Student: The target is a lipocalin-like protein from Flavobacteriaceae: MKKFILFFAISLTILSCNSDDDAISNETTVVGSWKLIEVYLDPGDGSGDFEPVTSEKIVEFRANGSVLSNGSICQPSPAIGESTSGTYSTEELIIVSEDCVDTELDIQYRLDGNNLILNYPCIEACSEKYVRL

The starting antibody Fv, numbered sequentially along each chain, is: VH: DVQLQESGPSLVKPSQTLSLTCSVTGDSVTSGFWSWIRKFPGNRLEYMGYVNLKGSAYYNPSLKSRISITRDTSKNQYYLDLNSVTTEDTATYYCANLRKGYWGQGTLVTVSA VL: DIVLTQSPATLSVTPGNSVSLSCRASQSVNIRLHWYQQKSHESPRLLIKAASVRESGIPSRFSGSGSGTDFTLSINSVETEDFGMYFCQQKYNLPITFGGGTKLEIK

The predicted pose of the binder on its target:
């Protein structure tokens, strides 16, 4: 009695490795700080386009799964001052925040070359484009 | 452990208001989005709407003039009122929190003269 | 509303065999497509989220694929506990909509 119990203890160390795997997978993708450079708006002519904005809005994706901003992560806006926060999923490519009360639908994010795109659940298409800091 | 339980009448007459209660235990109705979904005979599911964490509601446009979803935070309950029902409103009604993955057991409501 | 069309309506399968269930959206829903299972006398149970991500506790024999308008739920080596109804759901636009379902029954 019994070296088989030692093999069960080795199984418990495998649970630690799962946490490390998640951390490793995040470091080469969205993790980091991002500064707003463009907003996608429909200018009323039937087609939308990304338009440059001057803003100090930053969205930070942390390795622990949290997202923070000095502005809104609930709607496209260059305004800062009221901080918002939430969590993100690298599997579903979404941001979830209890600060976002207007819809049950989640914010979708994607990486597009060197840019981060946030797609908001708007009736018309509405998005933000960011660059990595 | 979170549980959602529907309660209300199993039979409602045409033109009356269908009123259901969802009792929530193990979580707060002030946290997240709390929905009503119904399943018609023939297995068609319809999302009816929600009440959000501030007590504001969204309604499926197909039901907008007839539906009200409200809550009572002191009882930790939220409610469905569906006005002017017809036999086409016969369905199993579920309360749910789709983001958190909670569903009630469902309650069959028959609309019949 | 975004219409989700599921096919086939019914699948009869011998345990141990594999099946695929189809869901087609009337417009692109990107990856915002989810799969539910509903057994007799039970509430719907989330299986797959975001087209391909298994929910915690779901056996690995379940898998999802697709994006845009065409989606597939695959069950490898069906077990007797798997029979019941399967629904797809989109969370791309409000109102949230569901497919008409596929009944999986043991042969």
């Amino acid at each position: 009695m019994k070296k088989f119990i030692l093999f069960f203890a080795i199984s418990l160390t495998i649970l630690s490795c799962n946490s490390d795997d998640d951390a490793i997978s995040n470091e080469t993708t969205v993790v980091g700080s991002w500064k707003l450079i463009e907003v996608y708006l429909d200018p009323g002519d039937g087609s939308g386009d990304f338009e440059p904005v001057t803003s100090e809005k930053i969205v930070e994706f942390r390795a622990n799964g949290s997202v923070l901003s000095n502005g809104s992560i609930c709607q496209p806006s260059p305004a800062i001052g009221e901080s918002t926060s939430g969590t993100y999923s690298t599997e579903e490519l979404i941001i979830v925040s209890e600060d976002c009360v207007d819809t049950e639908l989640d914010i979708q994010y994607r990486l597009d070359g060197n840019n981060l795109i946030l797609n908001y659940p708007c009736i018309e298409a509405c998005s933000e484009k960011y660059v990595r800091l | 452990d979170v549980q959602l339980q529907e309660s209300g009448p199993s039979l409602v007459k045409p033109s009356q208001t269908l009123s259901l209660t969802c009792s929530v235990t193990g979580d707060s109705v002030t946290s997240g989005f709390w929905s009503w979904i119904r399943k018609f005979p023939g297995n068609r599911l319809e999302y009816m709407g929600y009440v959000n964490l501030k007590g504001s509601a969204y309604y499926n446009p197909s039901l907008k003039s007839r539906i009200s979803i409200t809550r009572d935070t002191s009882k930790n309950q939220y409610y469905l009122d569906l006005n002017s029902v017809t036999t086409e409103d016969t369905a199993t009604y579920y309360c749910a929190n789709l983001r958190k993955g909670y569903w009630g057991q469902g309650t069959l409501v028959t609309v019949s003269a | 509303d975004i219409v989700l069309t599921q096919s086939p309506a019914t699948l009869s399968v011998t345990p141990g065999n594999s099946v695929s269930l189809s869901c087609r959206a009337s417009q692109s829903v990107n990856i915002r497509l989810h799969w539910y299972q509903q057994k007799s006398h039970e509430s719907p149970r989330l299986l797959i989220k975001a087209a391909s991500v298994r929910e915690s506790g779901i056996p690995s024999r379940f898998s999802g694929s697709g994006s845009g308008t065409d989606f597939t739920l695959s069950i490898n080596s069906v077990e007797t506990e798997d029979f019941g109804m399967y629904f797809c759901q989109q969370k791309y636009n409000l109102p949230i909509t569901f497919g008409g379902g596929t009944k999986l029954e043991i042969k």

Tutor: All structures and binding effects here are predictions, not measurements, and could be mistaken.

Student: Light-chain Asn30, in CDR-L1, rests against the target's Gln108. Does N30H improve predicted binding?

Tutor: Yes, and this candidate becomes the template. Histidine only grazes the target's Gln108, Arg110 and Asn119, but light-chain Tyr92 now packs against Gln108, so the benefit may be indirect.

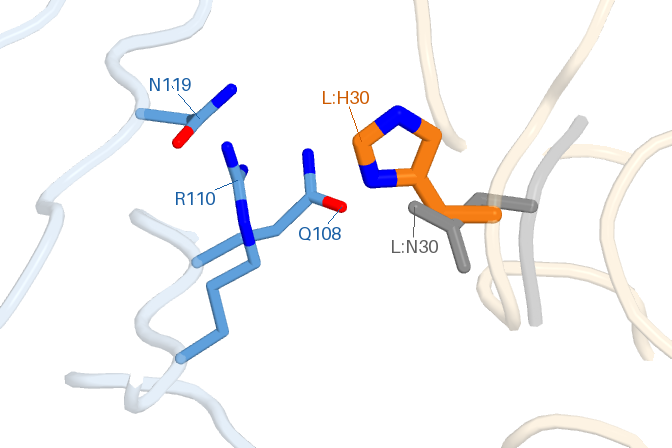
Light-chain N30H near the target's Gln108, Arg110 and Asn119, with the old side chain gray, the new one orange and target residues blue. Dashes in these pictures mark polar contacts in a single prediction; the discussion ignores those that don't recur across predictions.

Student: Heavy-chain Leu53, in CDR-H2, contacts the target's Val101. Is binding predicted to be tighter or looser after L53Y?

Tutor: Much looser, so the template stays. No reliable bound arrangement emerges. The large aromatic ring may not fit here, though that is a guess.

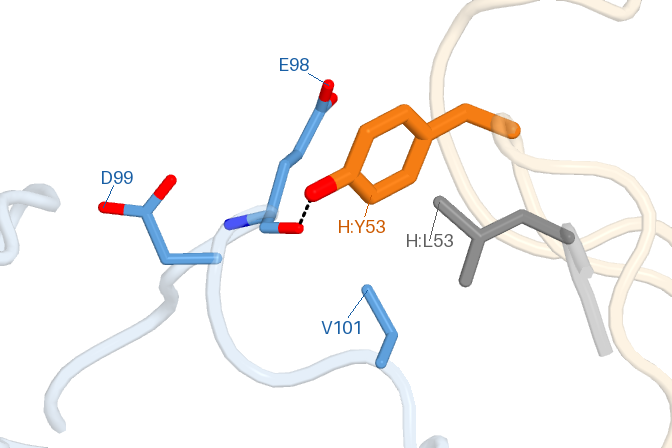
Heavy-chain L53Y with the target's Glu98, Asp99 and Val101.

Student: Light-chain Val53, in CDR-L2, leans on the target's Glu91. Does V53T raise, lower or preserve predicted binding?

Tutor: It lowers it sharply and is dropped. The antibody's placement becomes uncertain. Threonine has valine's shape with a hydroxyl replacing a methyl, so nonpolar character may matter here.

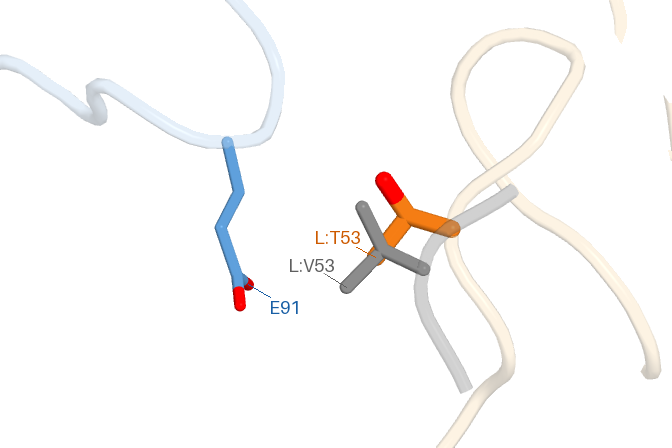
Light-chain V53T with the target's Glu91.

Student: Back at heavy-chain Leu53, beside the target's Val101, is L53P expected to improve binding?

Tutor: Yes, and it joins the template. Proline keeps the Val101 contact, although heavy-chain Ser35 loses a hydrogen bond to the target's Glu104 and light-chain Ile96 leaves the target's Leu105. The contacts don't explain the gain; perhaps proline's ring steadies the loop.

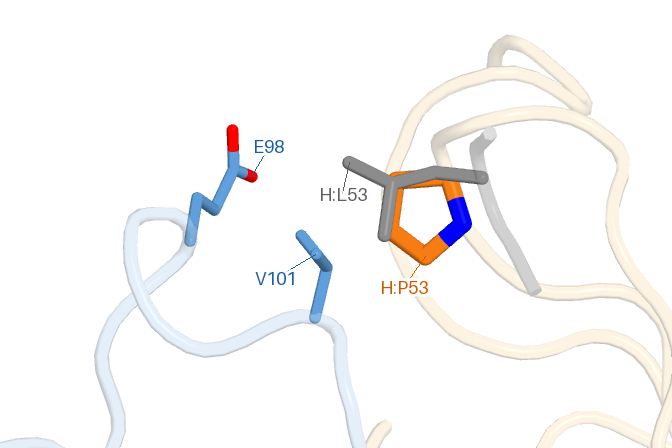
Heavy-chain L53P with the target's Glu98 and Val101.

Student: Light-chain Tyr92, in CDR-L3, packs against the target's Gln108. Tighter or looser predicted binding after Y92N?

Tutor: Looser, so tyrosine stays. Asparagine just brushes the target's Leu105 and Pro121. Heavy-chain Ser35 regains its hydrogen bond, but light-chain Arg32 loses its salt bridges to the target's Glu92 and Asp106. The aromatic ring may help position that arginine.

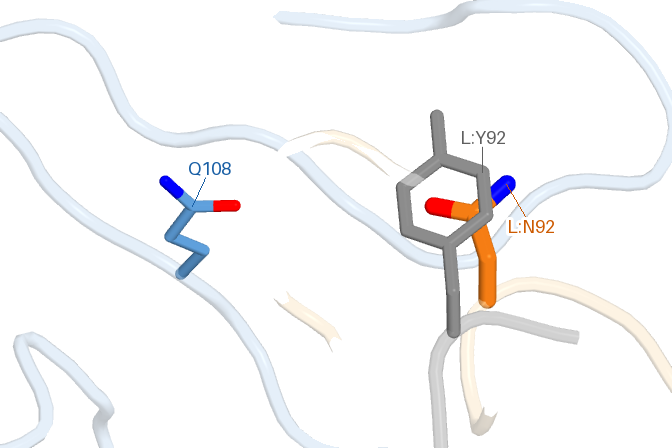
Light-chain Y92N with the target's Gln108.

Student: Heavy-chain Ser35, in CDR-H1, only skims the target's Glu104. Is S35T predicted to raise, lower or preserve binding?

Tutor: To raise it, and the template takes it on. Threonine touches Glu104 just as lightly, so the contacts offer no explanation. Its extra methyl might improve packing within the antibody.

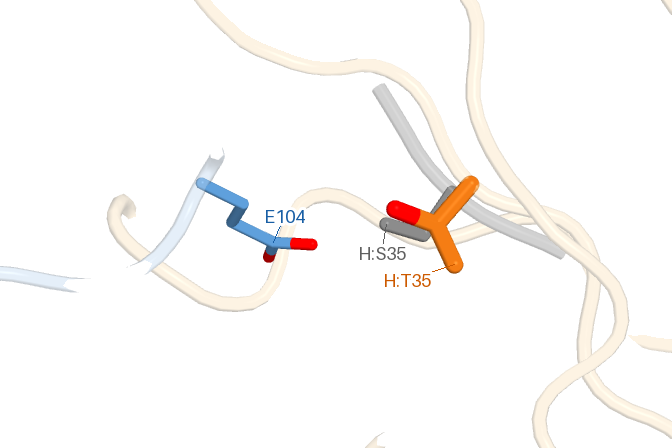
Heavy-chain S35T with the target's Glu104.

Student: In this template, light-chain Tyr92 only grazes the target's Leu105 and Gln108. Does Y92N improve predicted binding now?

Tutor: No, it makes it worse again and is set aside. Light-chain Arg32 gains a hydrogen bond to Gln108 but once more loses both salt bridges and its contact with the target's Ile94. The repeat suggests that tyrosine matters by supporting a neighbor.

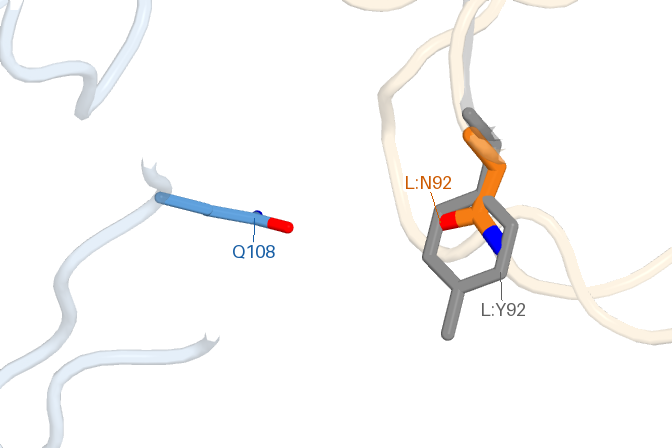
Light-chain Y92N, in the template carrying heavy-chain Thr35, with the target's Gln108.

Student: Light-chain Arg32 itself, in CDR-L1, pairs with the target's Glu92 and Asp106 and lies against Ile94 and Gln108. Should we expect tighter or looser binding after R32E?

Tutor: Far looser, so arginine remains. Glutamate keeps only the Gln108 contact. Reversing the charge removes both salt bridges and probably adds repulsion from this acidic patch.

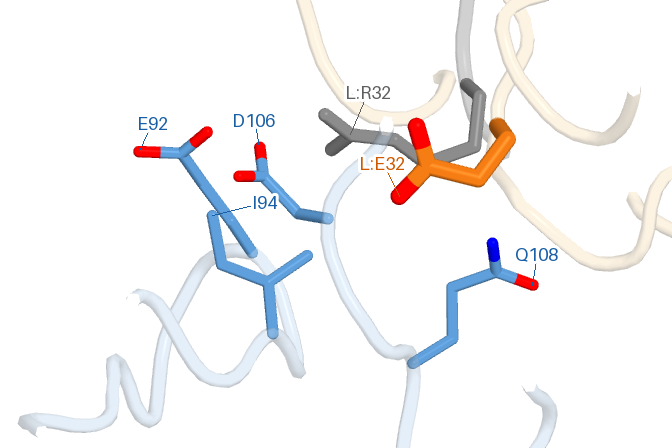
Light-chain R32E with the target's Glu92, Ile94, Asp106 and Gln108.

Student: Light-chain Lys49, in the framework, packs against the target's Glu92 and forms a salt bridge with it. Does K49D raise, lower or preserve modelled binding?

Tutor: It lowers it greatly, and the template is unchanged. Aspartate finds a salt bridge with the target's Lys2 but sits near the like-charged Glu92, which also loses its pairing with light-chain Arg32. The new bridge apparently cannot make up for that.

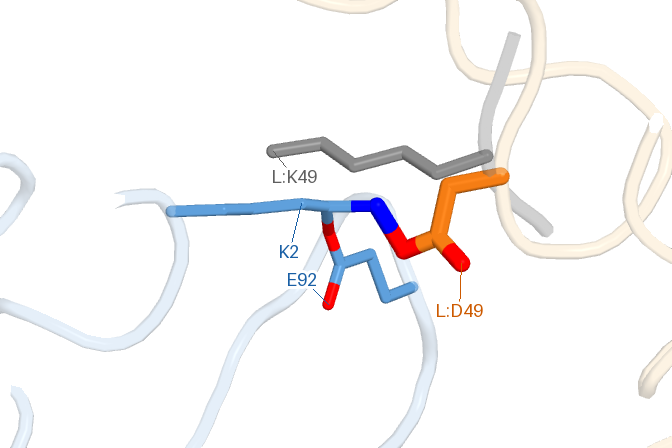
Light-chain K49D with the target's Lys2 and Glu92.

Student: Heavy-chain Pro53 rests on the target's Val101. Does P53I improve predicted binding?

Tutor: No, it worsens it, so proline stays. Isoleucine makes no consistent contact with the target. Being hydrophobic seems insufficient here, and loop shape may count for more.

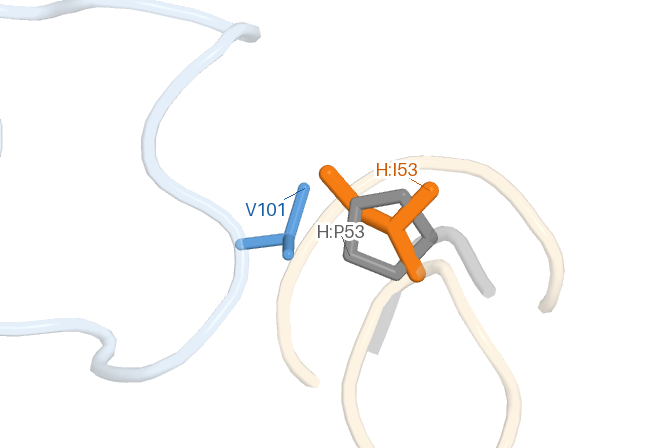
Heavy-chain P53I with the target's Val101.

Student: Heavy-chain Tyr50, in CDR-H2, hydrogen-bonds to the backbone of the target's Asp102 and touches Glu104. Tighter or looser predicted binding after Y50W?

Tutor: Neither, really, so the template keeps tyrosine. Tryptophan gives up that bond but spreads across the target's Asp102, Thr103 and Glu104, while heavy-chain Thr35 gains a hydrogen bond to Glu104. The gains and the loss plausibly cancel.

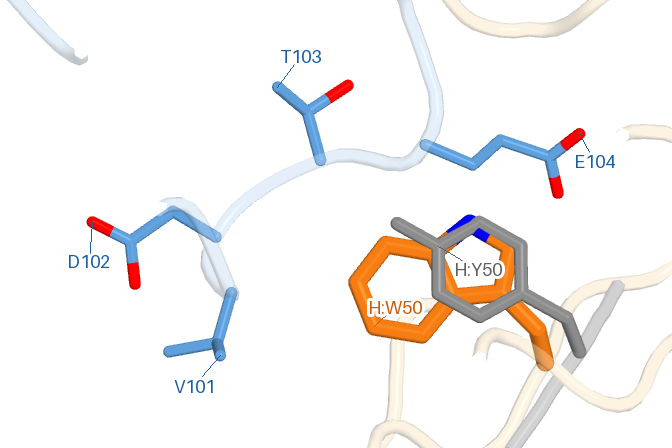
Heavy-chain Y50W with the target's Val101, Asp102, Thr103 and Glu104.

Student: Light-chain Val53 sits against the target's Glu91. Is V53I expected to raise, lower or preserve binding?

Tutor: To lower it, and it is not kept. Isoleucine reaches the target's Glu92 as well as Glu91, but extra contact need not mean a better fit. Together with the threonine result, this suggests a spot suited to something both small and nonpolar.

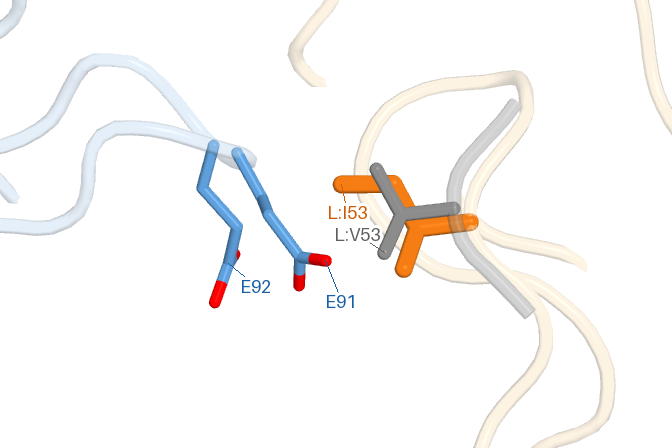
Light-chain V53I with the target's Glu91 and Glu92.

Student: Heavy-chain Phe33, in CDR-H1, covers the target's Val101, Thr103 and Glu104. Does F33A improve computed binding?

Tutor: No, it weakens it, so phenylalanine stays. Alanine still touches Thr103 and Glu104, but Val101 loses its contact with this position, its packing with heavy-chain Lys54 and its backbone hydrogen bond to heavy-chain Asn52. The ring probably seats that target loop against CDR-H2.

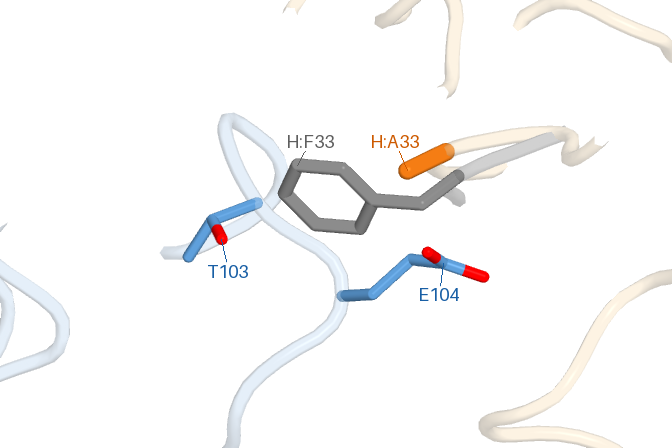
Heavy-chain F33A with the target's Thr103 and Glu104, the old binder laid onto the new pose.

Student: Heavy-chain Arg99, in CDR-H3, touches the target's Val96, hydrogen-bonds to the Glu104 backbone and forms a salt bridge with Asp106. Is predicted binding tighter or looser after R99M?

Tutor: Much looser, and the substitution is discarded. Methionine merely rests against Glu104. It is long like arginine but lacks the charged, hydrogen-bonding tip, which likely explains the loss.

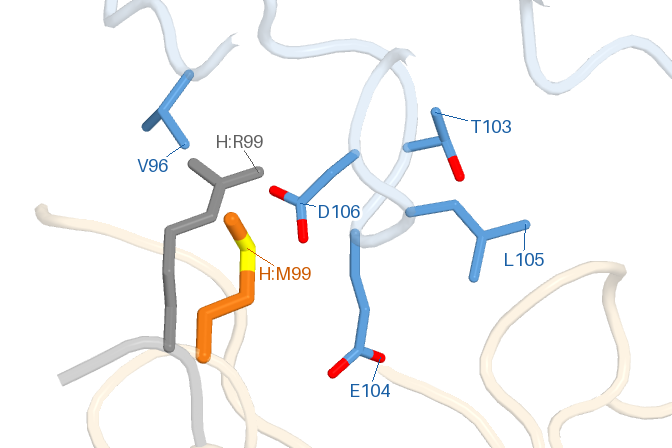
Heavy-chain R99M with the target's Val96, Thr103, Glu104, Leu105 and Asp106.

Student: Returning to heavy-chain Pro53, against the target's Val101, does P53K raise, lower or preserve predicted binding?

Tutor: It lowers it, so proline holds. Lysine keeps the Val101 contact and adds a salt bridge to the target's Glu98, while heavy-chain Arg99 slips off the target's Val96. Losing proline's rigidity may cost more than the charge pair returns.

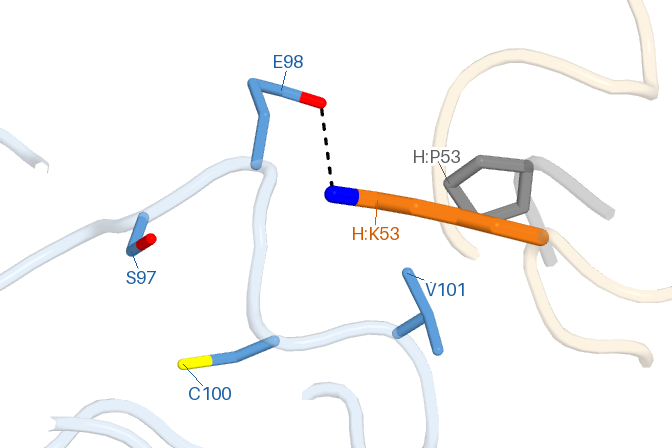
Heavy-chain P53K with the target's Ser97, Glu98, Cys100 and Val101.

Student: Which design comes out best overall?

Tutor: The one carrying light-chain N30H and heavy-chain L53P and S35T. It is predicted to bind far better than the start, with a well-defined interface. Its sequence is: VH: DVQLQESGPSLVKPSQTLSLTCSVTGDSVTSGFWTWIRKFPGNRLEYMGYVNPKGSAYYNPSLKSRISITRDTSKNQYYLDLNSVTTEDTATYYCANLRKGYWGQGTLVTVSA VL: DIVLTQSPATLSVTPGNSVSLSCRASQSVHIRLHWYQQKSHESPRLLIKAASVRESGIPSRFSGSGSGTDFTLSINSVETEDFGMYFCQQKYNLPITFGGGTKLEIK

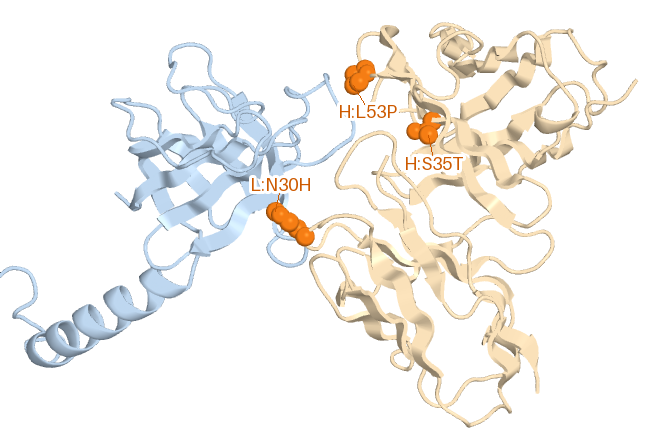
The final complex, with the target pale blue, the binder pale orange and side chains that differ from the start as orange spheres.

Student: So what does this target want from a binder?

Tutor: The predictions favor positive charges at light-chain Arg32, light-chain Lys49 and heavy-chain Arg99, facing the target's Glu92 and Asp106. Along the target's loop from Val101 to Glu104, they favor aromatic rings: heavy-chain Phe33, and tyrosine or tryptophan at heavy-chain 50. Heavy-chain Tyr47 and Asn52 also hydrogen-bond to that loop, though neither is varied here.

Around this core, they prefer compact side chains at heavy-chain Pro53 and light-chain Val53, along with heavy-chain Thr35 and light-chain His30 and Tyr92, which may act indirectly. They disfavor removing or reversing the key positive charges, shrinking heavy-chain Phe33 or light-chain Tyr92, adding bulk at position 53 of either chain, and making light-chain 53 polar, even when such a change brings a new contact.